A lysine, set on a strand beside a run of uncharged residues, is the most distinctive feature of this site on a carboxypeptidase regulatory-like domain-containing protein from Clostridia. The binder is a helical minibinder of 88 residues. All structures and binding outcomes here are computational estimates, and none has been measured.

Target sequence: MLDSVGTLIVRAYTAGGALPISGAVVRIKGAEEANRLVSYSLITDRNGITEAISLPAPSLSYSLSPSPAESPFALYDVEVSADGYYSKRINGVSVFSGINSVQLANMIPSSSGAEDYPRGNVNAQIPENDSL

Starting binder sequence: DGILKEIAIMPMTEENSNIKNGFFAYLINGPFDEEIKKIAKEIYEIQINYKDDEDKKKLEELGEKLEKVAEEKGSLDKIISFWEKLIQ

Predicted structure:
Amino acid sequence: MLDSVGTLIVRAYTAGGALPISGAVVRIKGAEEANRLVSYSLITDRNGITEAISLPAPSLSYSLSPSPAESPFALYDVEVSADGYYSKRINGVSVFSGINSVQLANMIPSSSGAEDYPRGNVNAQIPENDSL
Amino acid sequence: DGILKEIAIMPMTEENSNIKNGFFAYLINGPFDEEIKKIAKEIYEIQINYKDDEDKKKLEELGEKLEKVAEEKGSLDKIISFWEKLIQ
């Protein structure tokens, strides 16, 4: 099922994208039964970007198939933590084989007085469903 | 008019990351002409490394090229329909 790989990069920033967050801790965990043991902890560089990490994903043949049986991606949950910011959880990040999937994380300063915002939970809808 | 150009210059954000990833994975891995795939790869690489107005200018040019090639190859309507399903 998850017999290929995709890569994922997480990019952390604040101030509407103008300010990268270096040294943020990024945790990536499998969100499906098939990838439930996958777990990584990464750190953003001076540009607010993690290394590209290889993660289990469906093979390209499955992502090219019109078959309704297989999703063309695997799901991962991402948590980003940095001193001075509310922690952010982004559930259901889709990782596709054959490309570098990128998840942006807009971090909210804890000093802003804003309520701790709920986790961003964005799920990509997969187009290779026969019901389309 | 110029929907693929608009998609190409649309900034990648926290909220649209999955949609952008899925759209470009579809173009790059899907059953499309190699020229379409090549242009899509160029656009995606710029979007994930986006820095300045030079990048925006490149995305405008590539988006226009992608739209023209997709239309010439008969793929434009399918690509637009897929995008519209993603953003619903």

The binder's second helix lies along target residues Phe96 to Asn106, with binder Glu14 facing that lysine, Lys88. Each trial edits the binder and is compared with the reference, the best design so far.

## Trial 1: N29Y

Predicted binding by the N29Y variant trails that of the reference. Asn29, on the second helix, hydrogen-bonds to the backbone of target Ser97. Tyrosine bonds to target Gly98 instead and adds packing on Ile99, but binder Ala25 loses its own contact with Ile99. The ring may be displacing useful interactions.

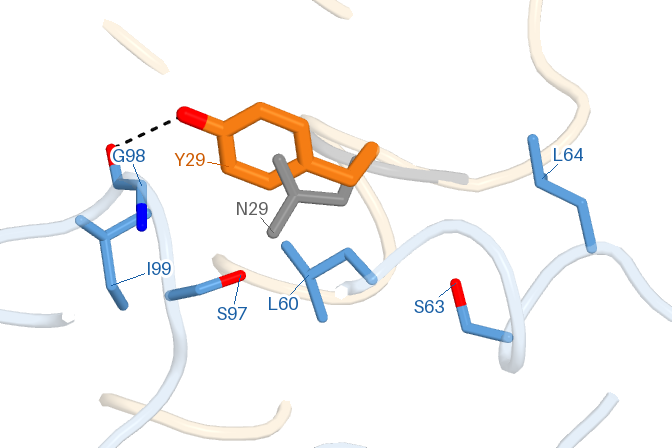
N29Y near target Leu60, Ser97, Gly98 and Ile99, with the old side chain gray, the new one orange and target residues blue. Dashes in these pictures mark polar contacts in a single prediction; the text follows the consensus of the predictions, so the two can differ.

## Trial 2: E45F

Calculations indicate that E45F is roughly neutral toward complex formation. Neither glutamate nor phenylalanine at this third-helix position keeps in steady contact with the target, so the added hydrophobic surface apparently finds nothing to cover. The reference stands.

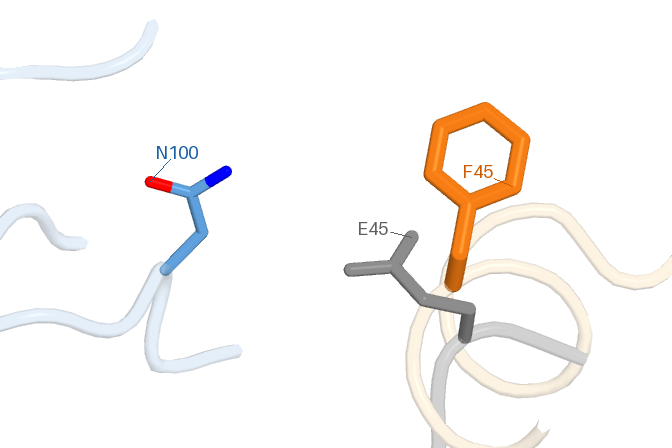
E45F with target Asn100.

## Trial 3: E14L and Y50F

With E14L and Y50F, the model suggests lower affinity. Glu14, on the second helix, forms a salt bridge with target Lys88 and a hydrogen bond to the Asn106 backbone. Leucine packs in the same area but can make neither bond. Loop residue 50 also loses its faint contact with target Arg11. The missing carboxylate is a plausible cause, though the pair cannot be separated.

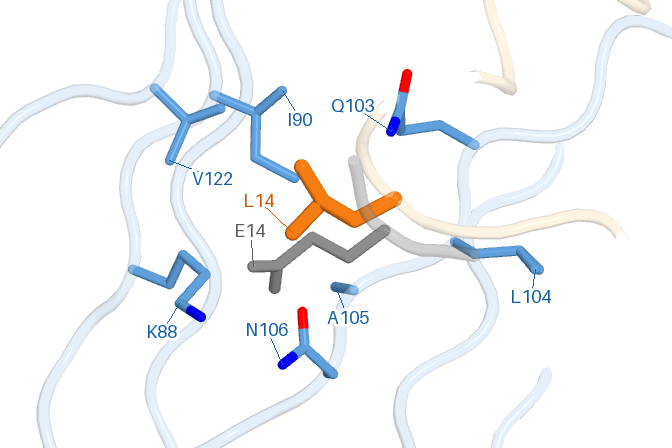
E14L among target Lys88, Ile90, Leu104 and Asn106.

## Trial 4: E15K and Y44N

With E15K and Y44N, the binder is predicted to bind more avidly. Residue 15, previously without a steady contact, now grazes target Val122. On the third helix, Asn44 gives up the tyrosine's packing on target Ile99 but still bonds to the Asn100 backbone. Binder Glu45 and Ile48 gain contacts with Asn100, and the Tyr50 backbone bonds to target Arg11. The smaller residue may let this helix settle closer, but either edit could be responsible. Both enter the reference.

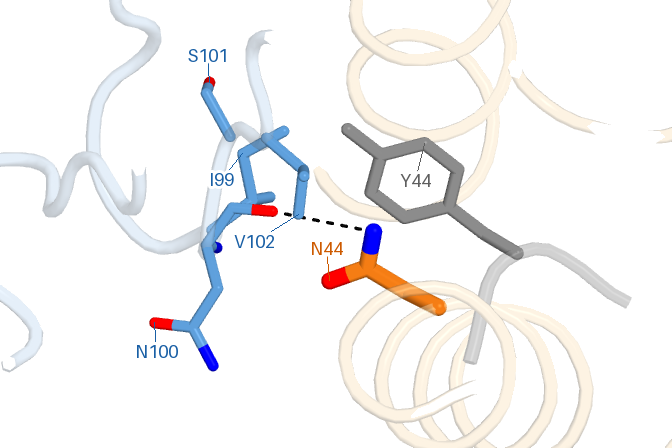
Y44N beside target Ile99, Asn100 and Val102.

## Trial 5: S17Y and I19Y

With S17Y and I19Y, the modelled complex seems far more loosely bound. In the reference, Ser17 rests against target Gln103 and hydrogen-bonds to the Leu104 backbone, while Ile19 only brushes target Ile126. The variant cannot be placed reliably, so its contacts are unknown. A ring may be too large for the serine's spot against the strand.

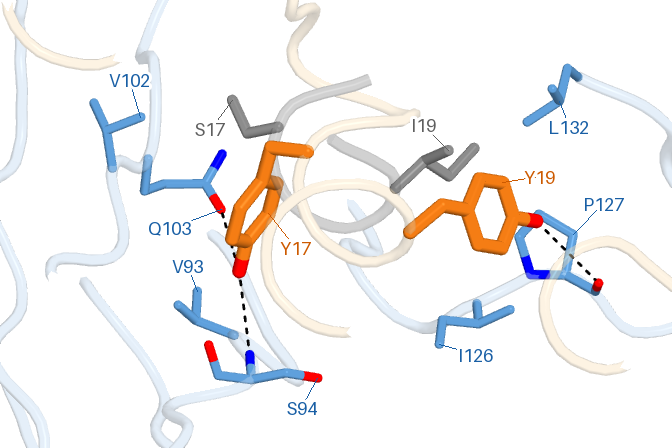
S17Y and I19Y with target Val102, Gln103 and Ile126.

## Trial 6: M12Q and Y26A

If M12Q and Y26A are built in, the target is expected to find the binder a looser partner. Loop residue 12 still touches target Leu104, and helix residue 26 still touches target Tyr62. The contacts therefore explain little, although a polar glutamine and a small alanine probably bury less hydrophobic surface than the residues they replace.

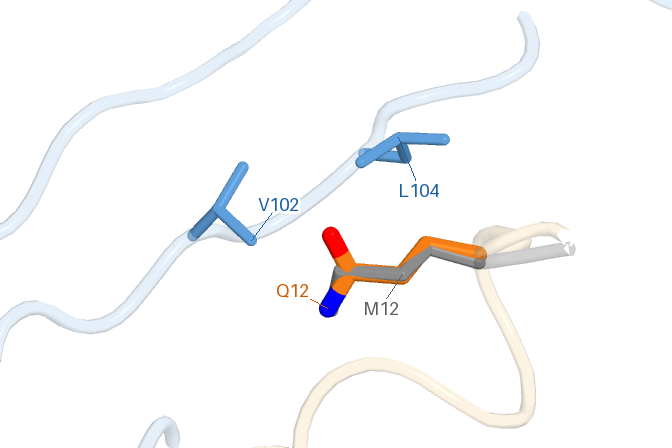
M12Q beside target Val102 and Leu104.

## Trial 7: K78R

Computed binding by the K78R variant resembles that of the reference. On the fifth helix, arginine keeps the positive charge and turns a glancing contact with target Leu64 into steady packing. This peripheral gain seems to count for little, and the edit is not kept.

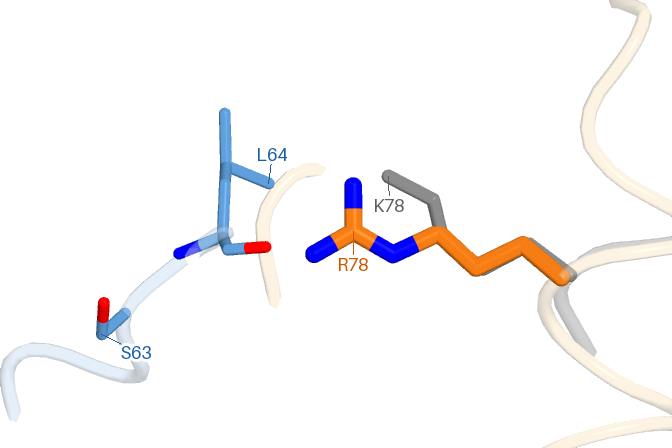
K78R near target Ser63 and Leu64.

## Trial 8: E14G

Calculations indicate that E14G strongly disfavors complex formation. Glycine loses the salt bridge to target Lys88, the bond to Asn106 and the packing on Ile90, Leu104 and Ala105. Binder Ser17 also lets go of the Leu104 backbone. This single edit suggests that Glu14 anchors the helix, though glycine's flexibility could add to the damage.

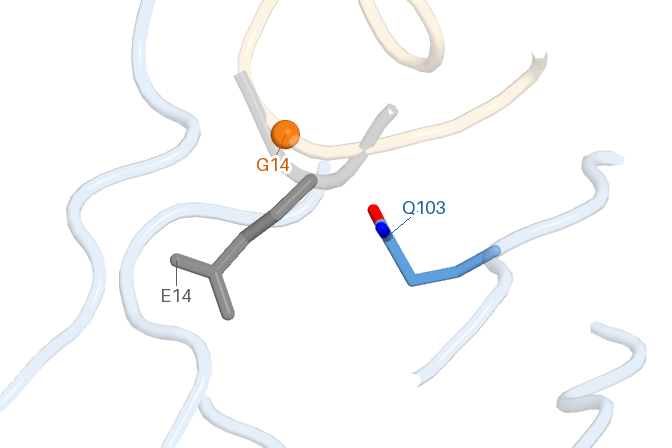
E14G near target Gln103, with the old binder laid onto the new pose.

## Trial 9: A25V and I28P

With A25V and I28P, the model suggests much lower affinity. In the reference, Ala25 sits against target Phe96 and Ile99, and Ile28 also leans on Ile99. No dependable pose emerges for the variant. Proline tends to break helices and valine may crowd this hydrophobic patch, so either could be at fault.

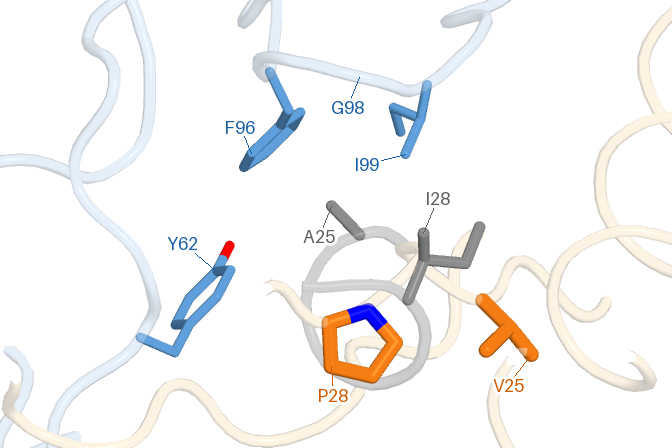
A25V and I28P near target Phe96 and Ile99, with the variant laid onto the earlier design's pose.

## Trial 10: A25V and Y26D

With A25V and Y26D, the binder is predicted to bind far less avidly. Its placement is again uncertain. Valine adds branched bulk where Ala25 meets target Phe96 and Ile99, while aspartate puts a charge where Tyr26 meets target Tyr62. Valine's presence in this trial and the previous one makes it a suspect, but neither tests it alone.

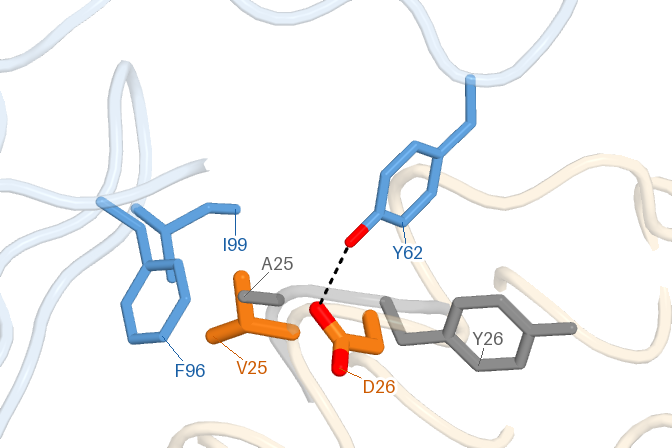
A25V and Y26D with target Tyr62, Phe96 and Ile99.

## Trial 11: I48V

With I48V, the modelled complex seems about as tightly bound as before. The shorter side chain on the third helix keeps its packing on target Asn100 and Val102 and adds Ile9, while the backbone bond to Arg11 disappears. These changes may offset each other. The reference retains isoleucine.

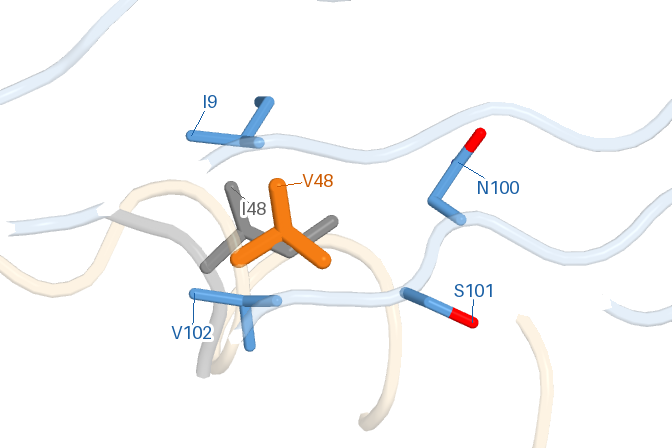
I48V among target Ile9, Asn100 and Val102.

## Trial 12: S17N

If S17N is introduced, the target is expected to find the binder a much looser partner. Asparagine keeps the bond to the target's Leu104 backbone and adds others to Val102 and Gln103. However, binder Met12 loses target Leu104, and binder Glu14 loses target Ile90 and Ala105. A larger side chain may push its neighbors off the strand, at a cost that extra hydrogen bonds do not repay.

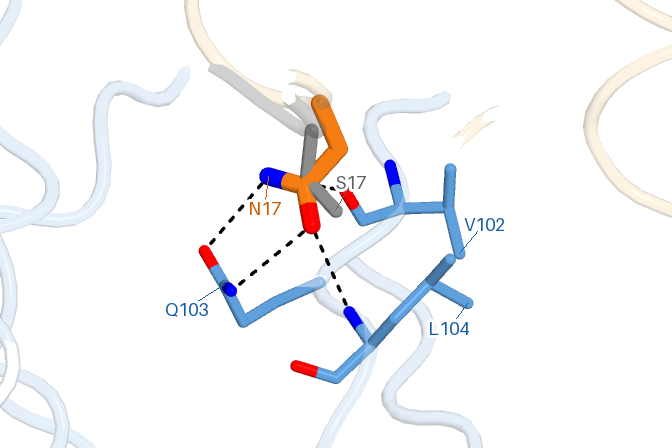
S17N against target Val102, Gln103 and Leu104.

## Trial 13: N18L

Predicted binding by the N18L variant falls far behind that of the reference. Asn18, on the second helix, hydrogen-bonds to the backbone of target Gly92, Ser94 and Ala124. Leucine packs along target Ala124 to Ile126 but makes none of those bonds. Although similar in size, it probably leaves these backbone groups without a polar partner.

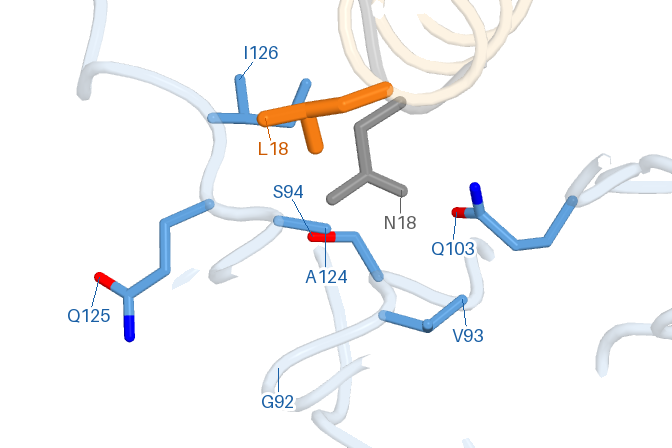
N18L among target Gly92, Ser94, Ala124 and Ile126.

## Trial 14: G22A

Calculations indicate that G22A favors complex formation. Gly22 makes only slight contact with target Tyr62 and Phe96, whereas alanine packs on target Ile126. Binder Asn29 gains target Ile99, and binder Lys85 and Leu86 gain target Leu132, although a few other contacts fade. The methyl group plausibly fills a small gap while steadying the second helix. G22A joins the reference.

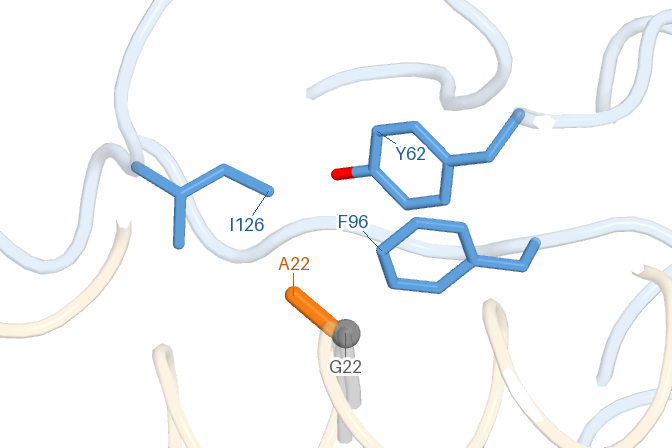
G22A with target Tyr62, Phe96 and Ile126.

## Trial 15: E14Y and N18Y

With E14Y and N18Y, the model suggests much lower affinity. The edits remove the carboxylate that pairs with target Lys88 and the amide that bonds to the target's Ala124 backbone. The variant has no trustworthy pose, but the result agrees with the earlier losses at both positions.

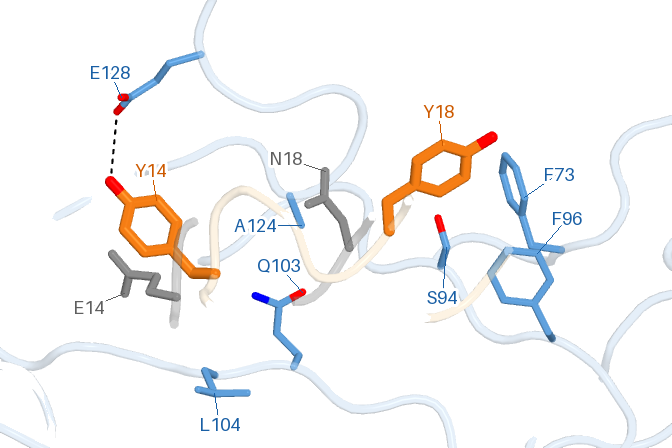
E14Y and N18Y near target Gln103, Leu104 and Ala124.

## Trial 16: S17L and F82Y

With S17L and F82Y, the binder is predicted to bind far less avidly. Leu17 packs on target Gln103 and Leu104 but lacks serine's hydrogen bond. Binder Met12 again loses target Leu104, and binder Glu14 loses packing on target Lys88. On the fifth helix, Tyr82 keeps target Leu132 but loses Tyr62. Crowding at position 17 would fit all the substitutions tried there, though F82Y may contribute.

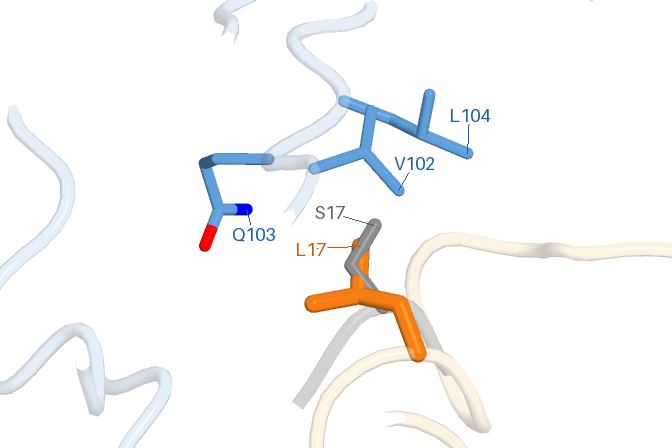
S17L against target Val102, Gln103 and Leu104.

## Trial 17: E14A

With E14A, the modelled complex seems far more loosely bound. Of the glutamate's contacts, only a backbone hydrogen bond to target Gln103 survives, and binder Ala22 loses target Ile126. Since alanine suits a helix, this suggests that the missing side chain, more than flexibility, also explains the glycine result.

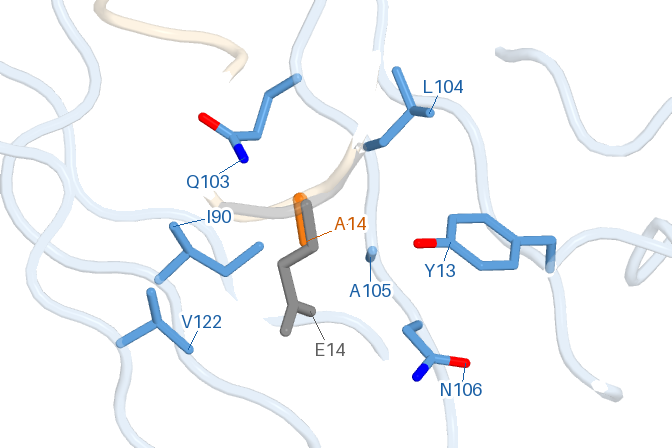
E14A with target Gln103, Leu104 and Asn106.

## What this target wants

The best design is the reference from trial 14, carrying E15K, G22A and Y44N. It has a confidently modelled interface and is predicted to bind better than the starting design.

Final binder sequence: DGILKEIAIMPMTEKNSNIKNAFFAYLINGPFDEEIKKIAKEINEIQINYKDDEDKKKLEELGEKLEKVAEEKGSLDKIISFWEKLIQ

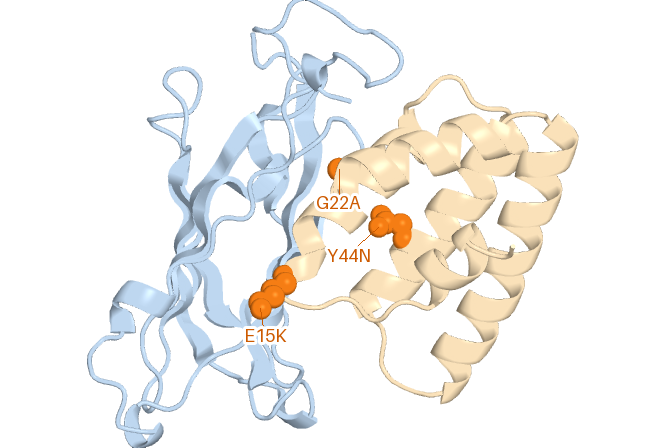
The whole final complex, with the target pale blue, the binder pale orange and side chains that differ from the start as orange spheres.

The predictions favor a second helix held by three polar residues. Position 14 suits glutamate, long enough to pack across the target strand and charged to pair with Lys88. Position 17 suits a small serine bonding to the target's Leu104 backbone, and position 18 an asparagine bonding to the Ala124 backbone.

Further along, they favor alanine at 22 against target Ile126, and asparagine over tyrosine at 29. Paired edits give weaker support for keeping binder Met12, Ala25, Tyr26 and Ile28 against the target's hydrophobic residues, and for adopting Lys15 with Asn44. Binder positions 45, 48 and 78 tolerate the substitutions tried, with no clear gain.

The changes to avoid, on these predictions, are shortening or neutralizing binder Glu14, enlarging Ser17, making Asn18 hydrophobic and probably adding bulk or proline around positions 25 and 28. A new contact is worth judging by what its neighbors lose.